Scientist: The target is a DUF1883 domain-containing protein. Its site is a patch of strands and neighbouring loops, and the binder is an antibody Fv.

Target sequence: MKFVHQREHLNEDDLVVIECSRTCNIRLMNDANFRSFKNGGRHTYHGGAFDRFPAKITVPSSGFWNITIDTVGRKPDKDPGHKPTFSHSIKIVRRSPSQLR

Starting design: VH: EVQLVESGGDLVKPGGSLKLSCAASGFTFSIHAMSWVRQTPDKRLEWVATITDDGSSTYYPDTVKGRFTISRDNAKNTLYLQMSSLKSEDTAMYYCTRIQLLYEVPTQIFKYWGQGTSVTVSS VL: NIMMTQSPSSLAVSAGEKVTMNCKSSQSLFNSKLNRNLLAWYQQKPGQSPKLLIYWASFLQSGVPDRFTGSGSGTDFTLTISSVQTEDLAVYYCHQGLGYDTSTFGGGTKLEIK

Predicted structure:
Amino acid sequence: MKFVHQREHLNEDDLVVIECSRTCNIRLMNDANFRSFKNGGRHTYHGGAFDRFPAKITVPSSGFWNITIDTVGRKPDKDPGHKPTFSHSIKIVRRSPSQLR
Amino acid sequence: EVQLVESGGDLVKPGGSLKLSCAASGFTFSIHAMSWVRQTPDKRLEWVATITDDGSSTYYPDTVKGRFTISRDNAKNTLYLQMSSLKSEDTAMYYCTRIQLLYEVPTQIFKYWGQGTSVTVSS
Amino acid sequence: NIMMTQSPSSLAVSAGEKVTMNCKSSQSLFNSKLNRNLLAWYQQKPGQSPKLLIYWASFLQSGVPDRFTGSGSGTDFTLTISSVQTEDLAVYYCHQGLGYDTSTFGGGTKLEIK
Repeated sequence: MKFVHQREHLNEDDLVVIECSRTCNIRLMNDANFRSFKNGGRHTYHGGAFDRFPAKITVPSSGFWNITIDTVGRKPDKDPGHKPTFSHSIKIVRRSPSQLR
Repeated sequence: EVQLVESGGDLVKPGGSLKLSCAASGFTFSIHAMSWVRQTPDKRLEWVATITDDGSSTYYPDTVKGRFTISRDNAKNTLYLQMSSLKSEDTAMYYCTRIQLLYEVPTQIFKYWGQGTSVTVSS
Repeated sequence: NIMMTQSPSSLAVSAGEKVTMNCKSSQSLFNSKLNRNLLAWYQQKPGQSPKLLIYWASFLQSGVPDRFTGSGSGTDFTLTISSVQTEDLAVYYCHQGLGYDTSTFGGGTKLEIK
């Protein structure tokens, strides 16, 4: 399965901000769930299908997270142009600069 | 560290008014919807009000609609609850809560709670 | 208007025992867009504010011990503590938050440790 993937260490309540050129599936997964996802197995995640952007998800706990974006099973956006292309951005907004515990 | 600190609770007479405040720190206040939840003396929890991240929409149960107004000042990281026409059944501990943003549709999961501020309405 | 009913209202157990408590809603809490049951459990220890334990019926909040398990779907939900510890003395509330315009807590289950 073709997908965008970025692994980041994130802290609880960091904000993941995503732009996509079309409706997409956005998932935050720990390493174990990401391995299951890659292998076509059962996995849990935070996120889901997004059709409005920027898409915003807060990180549920501190640790390494796998951010994935794909368009599997999604219709192109209403005005995709003649040759619809997929483009994206992933931005991490760290919560308050103070030390987190 | 996420902190929510309520203030402004007091003893008031029926028919009176009171304004509660909640100072928020340790997170980006302006992107989170916020709520007030109260706990009555019999330990029941009751949702009181919700406001969207930008303050554009507010929501109330029928028990307080028309008497209570939730508001926020994102520049000051502060949530407010203006209460008027207070009744004895409004006696409770009032908690400021932050709604968790985990997905695109509005639902209420109260991830962080303050310590509460006590409101007593009695003659 | 969604009613949330918890049972039992109170119970007392010895440390190490398994505890199960139930929550029923007057209508389904399943949200098909999210593919999630929008049921949360909160713990309130004596003299403290409520604390989120479980969201989406079965997802454990960060920092919550894995002896806590949430299960159920639709209208019937269960909180289980596999081996109760003395620090688990609290009132446990279930809660629905289907939208910004609706939020209902159950009446609570008080857990005491013998």

Colleague: These structures and outcomes are model predictions, so experiments might show something different. HC and LC mark the antibody's heavy and light chains, each numbered sequentially.

Scientist: Each candidate is compared with the baseline, the best design so far. Is HC L101->V with LC R36->Q a weaker or stronger partner?

Colleague: Weaker, in the prediction. HC L101, in CDR-H3, rests against target K56 and T58, while LC R36, in CDR-L1, hydrogen-bonds to the target's Y45 backbone. The candidate has no reliable pose, so the cause is unclear.

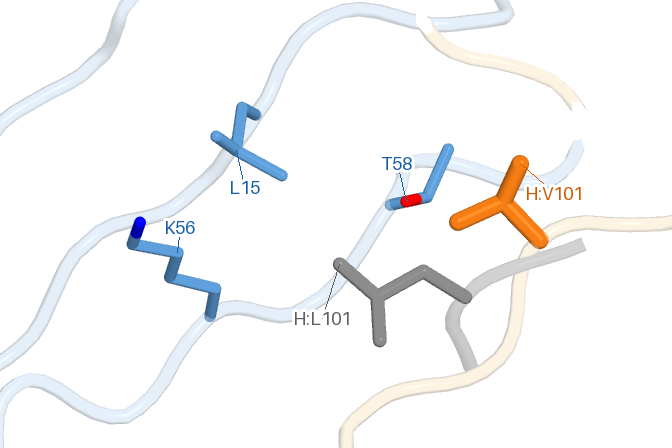
HC L101->V near target L15, K56 and T58, with the old side chain gray, the new one orange and target residues blue. Each close-up shows one of several predicted models, with close polar atoms joined by dashes; the text goes by what most predictions agree on, which may be fewer bonds.

Scientist: Is HC R98->H a gain-of-affinity mutation?

Colleague: Yes, predicted affinity improves, and this becomes the baseline. The CDR-H3 arginine forms a salt bridge with target D13, whereas histidine makes no lasting contact. The contacts don't explain the gain.

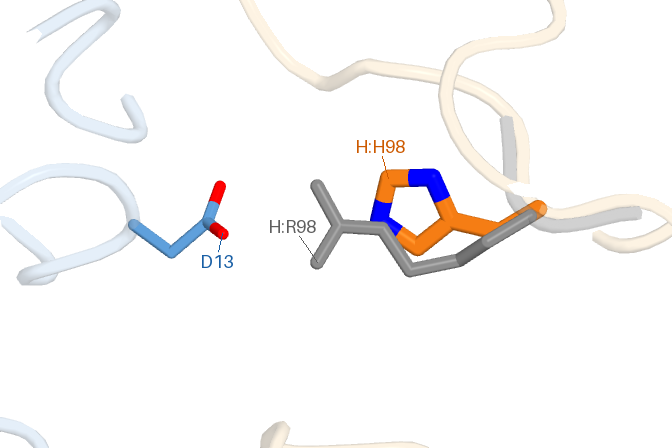
HC R98->H beside target D13.

Scientist: Do LC Y55->F and LC F59->W sacrifice binding strength?

Colleague: Yes, a great deal, as modelled. Framework residue LC Y55 hydrogen-bonds to target H46 and lies against it, and LC F59, in CDR-L2, meets target T44 and H46. Losing the hydroxyl or enlarging the neighbouring ring could spoil that fit, but the new pose is uncertain.

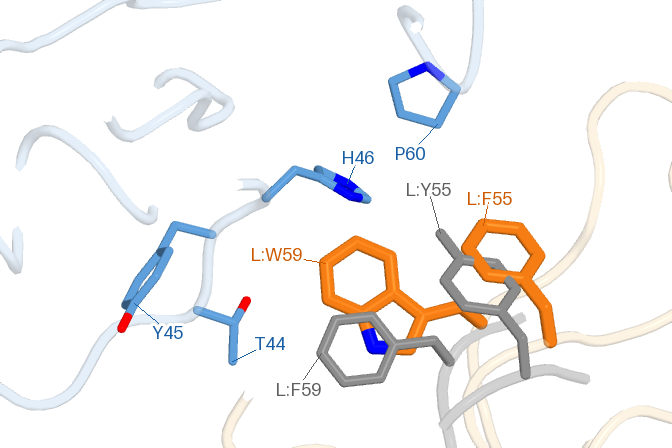
LC Y55->F and LC F59->W around target T44, Y45, H46 and P60.

Scientist: Is HC Y112->F with LC F59->Y favourable or unfavourable for binding?

Colleague: Very unfavourable, by prediction. In CDR-H3, HC Y112 touches and hydrogen-bonds to target D13. The pair removes a hydroxyl there and adds one beside target T44 and H46. With no dependable pose, neither can be singled out.

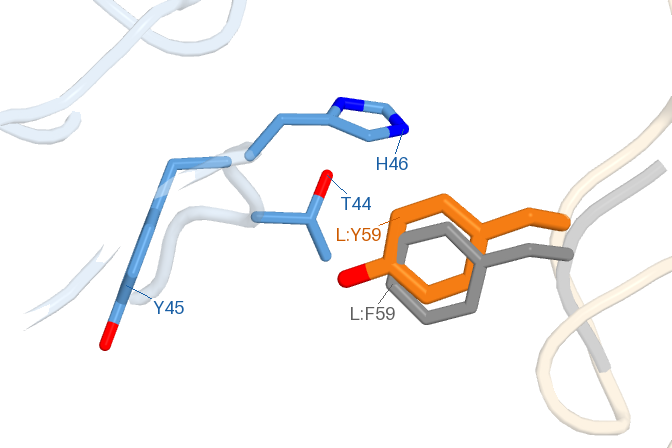
LC F59->Y near target T44, Y45 and H46.

Scientist: After HC Y112->K and LC R36->W, does binding go down?

Colleague: Yes, predicted binding falls sharply. Both original side chains donate hydrogen bonds, to target D13 and the target's Y45 backbone respectively. The replacements may fail to reproduce them, though their placement is unresolved.

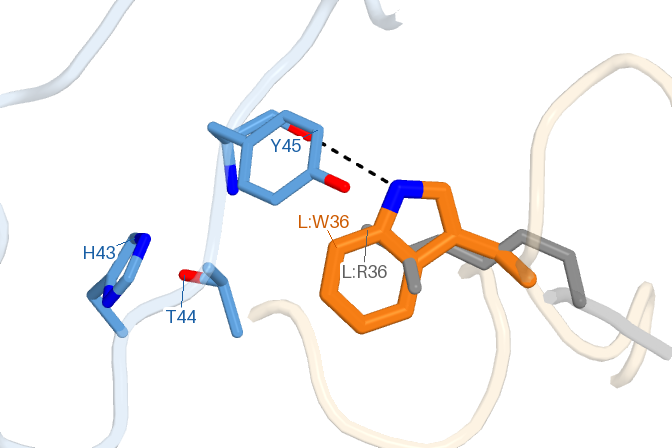
LC R36->W near target H43, T44 and Y45.

Scientist: Does HC F27->L with LC F59->S make a weaker or stronger partner?

Colleague: Weaker, the model suggests. HC F27, in CDR-H1, only grazes target R95 and Q99, and leucine holds no contact. Serine gives up the ring's packing against target T44 and H46, plausibly the greater loss, although the effects aren't separated.

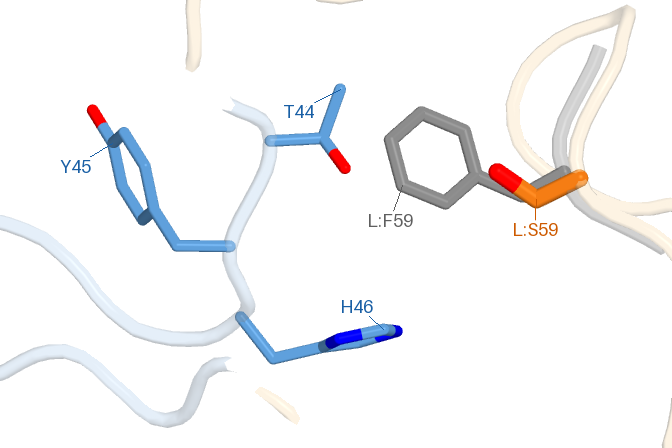
LC F59->S near target T44, Y45 and H46.

Scientist: Does HC F27->I with LC R36->L gain affinity?

Colleague: No, computed affinity drops. Isoleucine still brushes target R95, but leucine's side chain cannot hydrogen-bond to the target's Y45 backbone. HC Y103 also loses contact with target F50, and either loss could contribute.

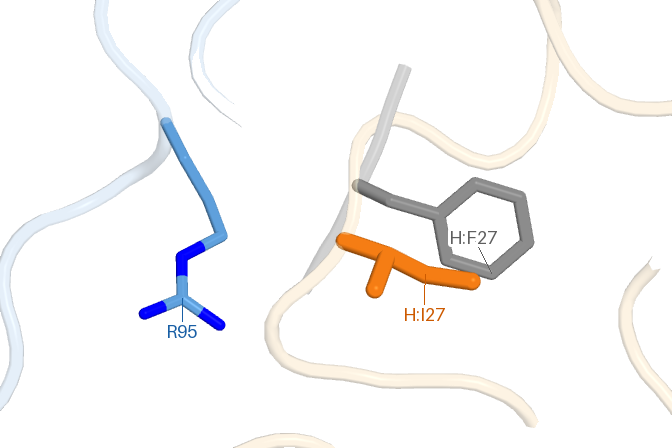
HC F27->I beside target R95.

Scientist: Do HC G26->V and HC Y112->F cost binding strength?

Colleague: Yes, predicted strength declines. In CDR-H1, glycine skims target R95 and Q99, and valine just the former. Phenylalanine stays against target D13 without the hydrogen bond, which suggests the hydroxyl matters, though valine may share the blame.

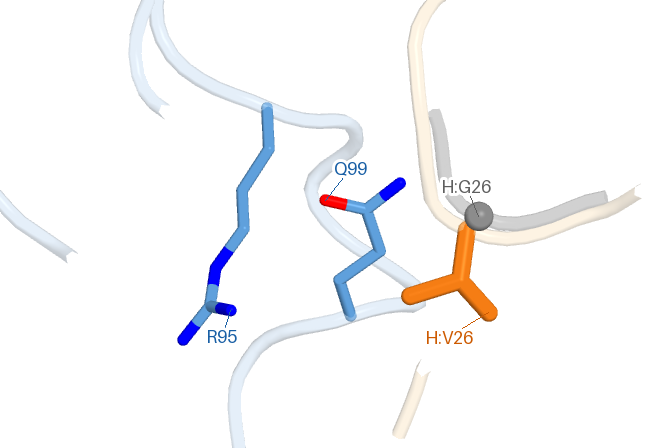
HC G26->V near target R95 and Q99.

Scientist: State whether HC L101->Q is favourable or unfavourable.

Colleague: Strongly unfavourable for modelled binding. Glutamine keeps a hydrogen bond from its backbone to target T58, but loses the backbone-to-backbone bond there and the packing against target K56 and T58. Leucine's nonpolar bulk probably holds the loop against this strand.

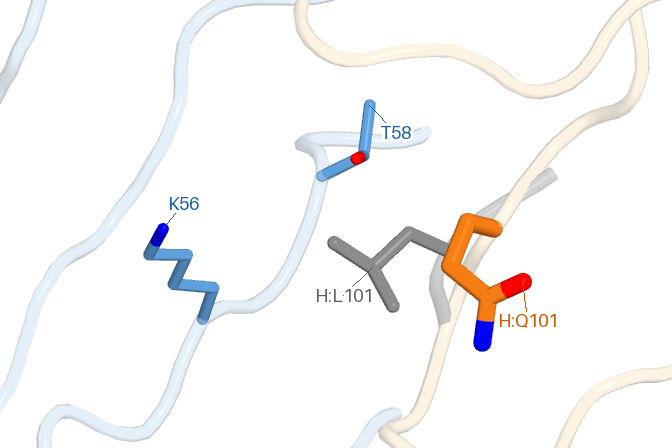
HC L101->Q beside target K56 and T58.

Scientist: With HC H32->L and HC E104->K, does binding go down?

Colleague: Yes, steeply, in the prediction. Either residue at HC 32, in CDR-H1, scarcely reaches target T58. HC E104, in CDR-H3, leans on target F50 near the negative target D51. Lysine might seem a better charge match, yet it finds no stable contact, and HC L101 slips off target K56.

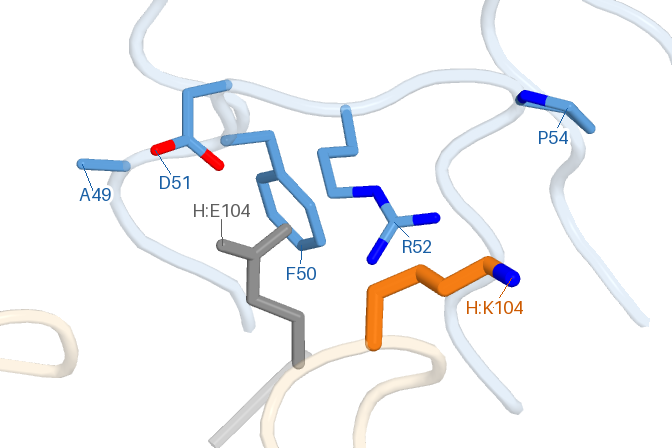
HC E104->K near target F50, D51 and R52.

Scientist: Is the candidate with HC Y112->K and LC R36->Y weaker or stronger?

Colleague: Much weaker, as computed. The hydrogen-bond partners of target D13 and Y45 are again replaced together, and no trustworthy pose shows what the new residues do.

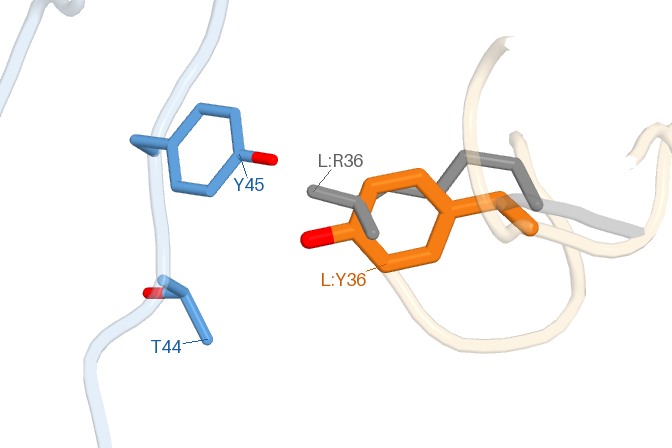
LC R36->Y near target T44 and Y45, with the candidate laid onto the baseline's pose.

Scientist: Is HC Y112->K alone a gain-of-affinity mutation?

Colleague: No, it reduces predicted affinity. Despite its positive charge, lysine doesn't take over tyrosine's contact with target D13. The pose shifts: HC T28 and I31 reach target R95, and HC H32 bonds to target D13. Meanwhile HC I31 leaves target L15, and HC L101 loses target K56 and its backbone pairing with target T58. The drop is smaller than when LC R36 also becomes aromatic, so those mutations probably add harm.

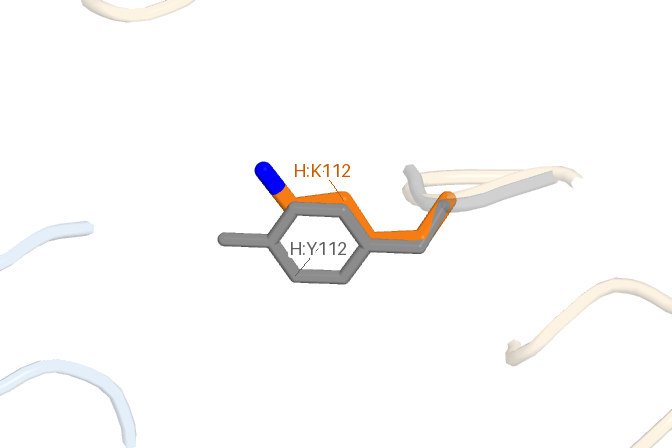
HC Y112->K, with the old binder laid onto the new pose.

Scientist: Do HC E104->F and LC Y55->W sacrifice strength?

Colleague: Yes, the predicted loss is large. The original residues sit against target F50 and H46 respectively. Bulkier replacements may crowd those spots, but the pose is too uncertain to tell.

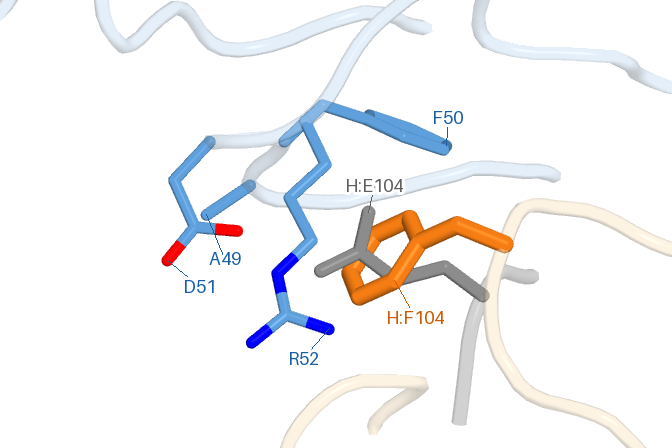
HC E104->F near target A49, F50, D51 and R52.

Scientist: Is HC E104->P with LC S62->N favourable or unfavourable?

Colleague: Favourable for predicted binding, and both join HC H98 in the baseline. Proline contacts target F50 and R52 and removes the negative charge near target D51. In CDR-L2, asparagine keeps serine's contact with target S61 and adds packing and a hydrogen bond to target E12.

Elsewhere, HC L102 meets target I57, and backbone hydrogen bonds link HC Y103 to target K56 and LC K33 to target A49, while HC Y103 leaves target G47 and F50. Proline's rigidity may favour this arrangement, but either mutation could contribute.

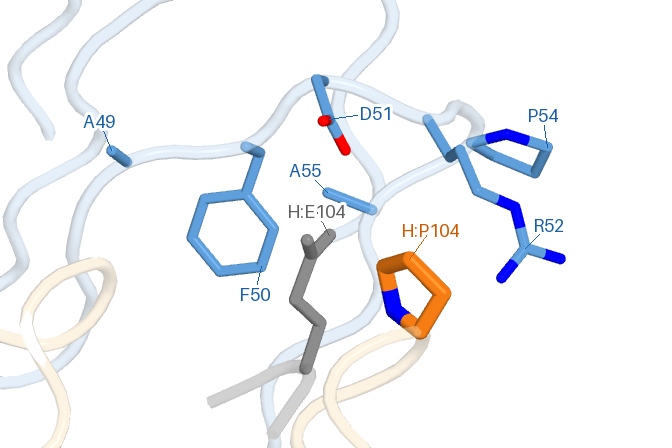
HC E104->P near target A49, F50, D51 and R52.

Scientist: After HC Y103->W and LC N62->D, does binding go down?

Colleague: Yes, modelled binding drops greatly. Tryptophan still touches target K56 but lacks the backbone bond. Aspartate loses target E12, perhaps through charge repulsion. The pose shifts, giving CDR-H1 contacts with target R95 and D13, while HC L101, L102 and P104 lose target K56, I57 and F50 respectively.

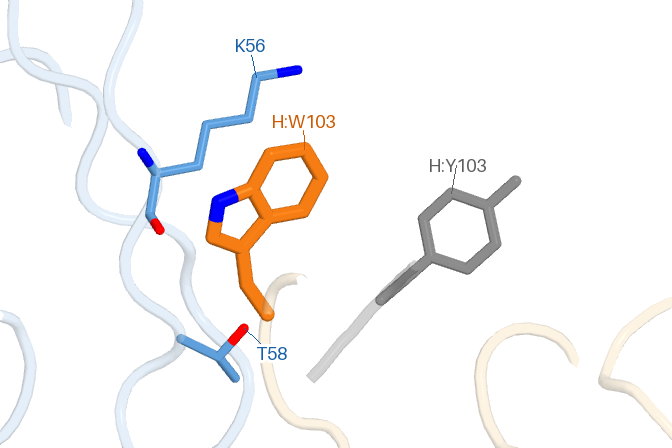
HC Y103->W near target K56 and T58, with the old binder laid onto the new pose.

Scientist: Does HC G26->L with HC V105->E make a weaker or stronger partner?

Colleague: Apparently neither, by prediction, so the baseline stays. Leucine reaches target Q99 where glycine has no lasting contact, while glutamate in CDR-H3 gives up valine's contact with target F50. The two may cancel, or both may matter little.

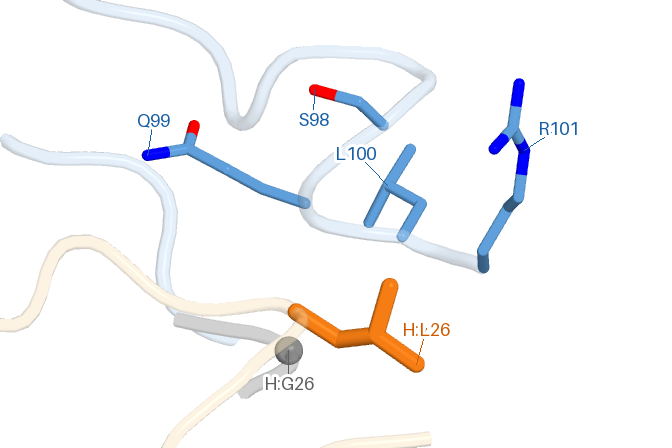
HC G26->L near target S98, Q99, L100 and R101.

Scientist: Does the reversion HC P104->E gain affinity?

Colleague: No, expected affinity falls. Glutamate keeps target F50 and forms a salt bridge with target R52, but puts like charge beside target D51. HC Q100 gains a hydrogen bond to target T58, and HC Y103 returns to target F50. However, the backbone bonds to target K56 and A49 disappear, as does packing against target I57. Since LC N62 remains, this supports a contribution from proline itself.

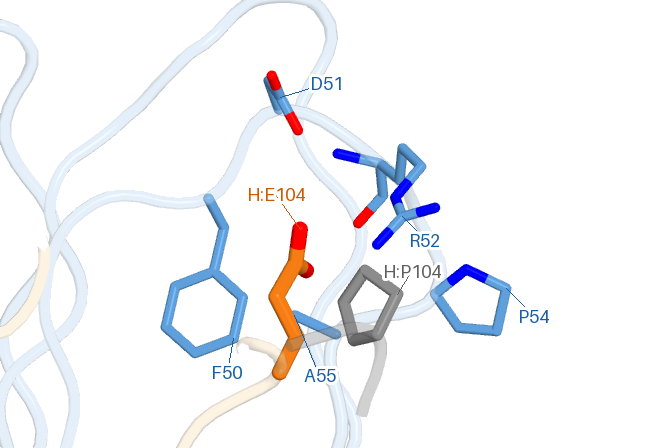
HC P104->E near target F50, D51 and R52.

Scientist: Do HC L102->I and LC R36->Q sacrifice binding strength?

Colleague: No, predicted strength improves, and both enter the baseline. In CDR-H3, isoleucine keeps target F50 and trades target I57 for G47. Glutamine only brushes target Y45, losing arginine's packing and hydrogen bond. Isoleucine's branching may fit better, but the contacts don't clearly explain the gain or assign the credit.

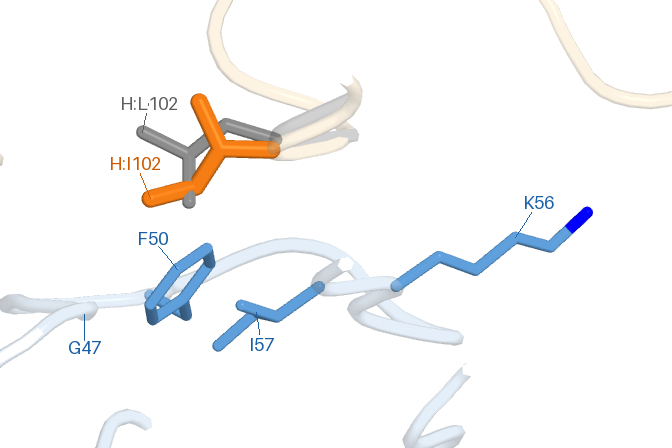
HC L102->I near target G47, F50, K56 and I57.

Scientist: Which design is best overall?

Colleague: The one carrying HC R98->H, HC L102->I, HC E104->P, LC R36->Q and LC S62->N. It is predicted to bind far better than the start, with a confidently modelled interface.

Final design: VH: EVQLVESGGDLVKPGGSLKLSCAASGFTFSIHAMSWVRQTPDKRLEWVATITDDGSSTYYPDTVKGRFTISRDNAKNTLYLQMSSLKSEDTAMYYCTHIQLIYPVPTQIFKYWGQGTSVTVSS VL: NIMMTQSPSSLAVSAGEKVTMNCKSSQSLFNSKLNQNLLAWYQQKPGQSPKLLIYWASFLQNGVPDRFTGSGSGTDFTLTISSVQTEDLAVYYCHQGLGYDTSTFGGGTKLEIK

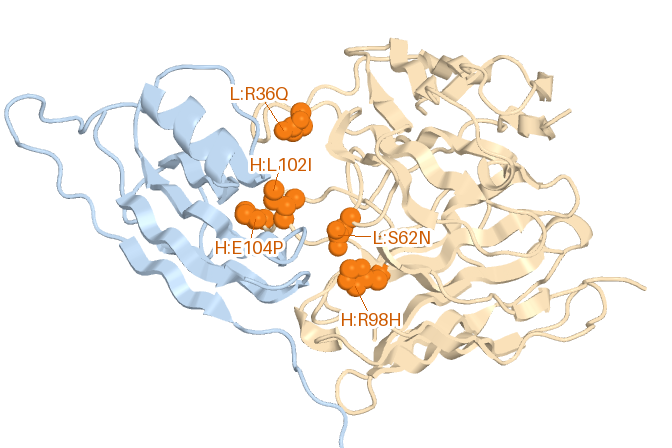
The final complex, with the target pale blue, the binder pale orange and side chains that differ from the start as orange spheres.

Scientist: What does this target want from a binder?

Colleague: The predictions favour a CDR-H3 whose backbone pairs with target K56 and T58, with nonpolar leucine at HC 101 and proline at HC 104 against target F50 and R52. Between them, the best design has an aliphatic residue and a tyrosine. They also favour tyrosine at HC 112 for target D13, and the aromatic LC Y55, W56 and F59 around target H46. HC K111 supplies positive charge for target E12 and D13, and LC N62 offers target E12 a neutral hydrogen-bond donor. Arginine is dispensable at HC 98 and, alongside HC I102, at LC 36.

The clearest things to avoid are glutamine at HC 101, lysine at HC 112 and glutamate in place of HC P104. Altering LC Y55 or F59, or placing an acid at LC 62, also looks unfavourable, though that evidence comes only from paired mutations.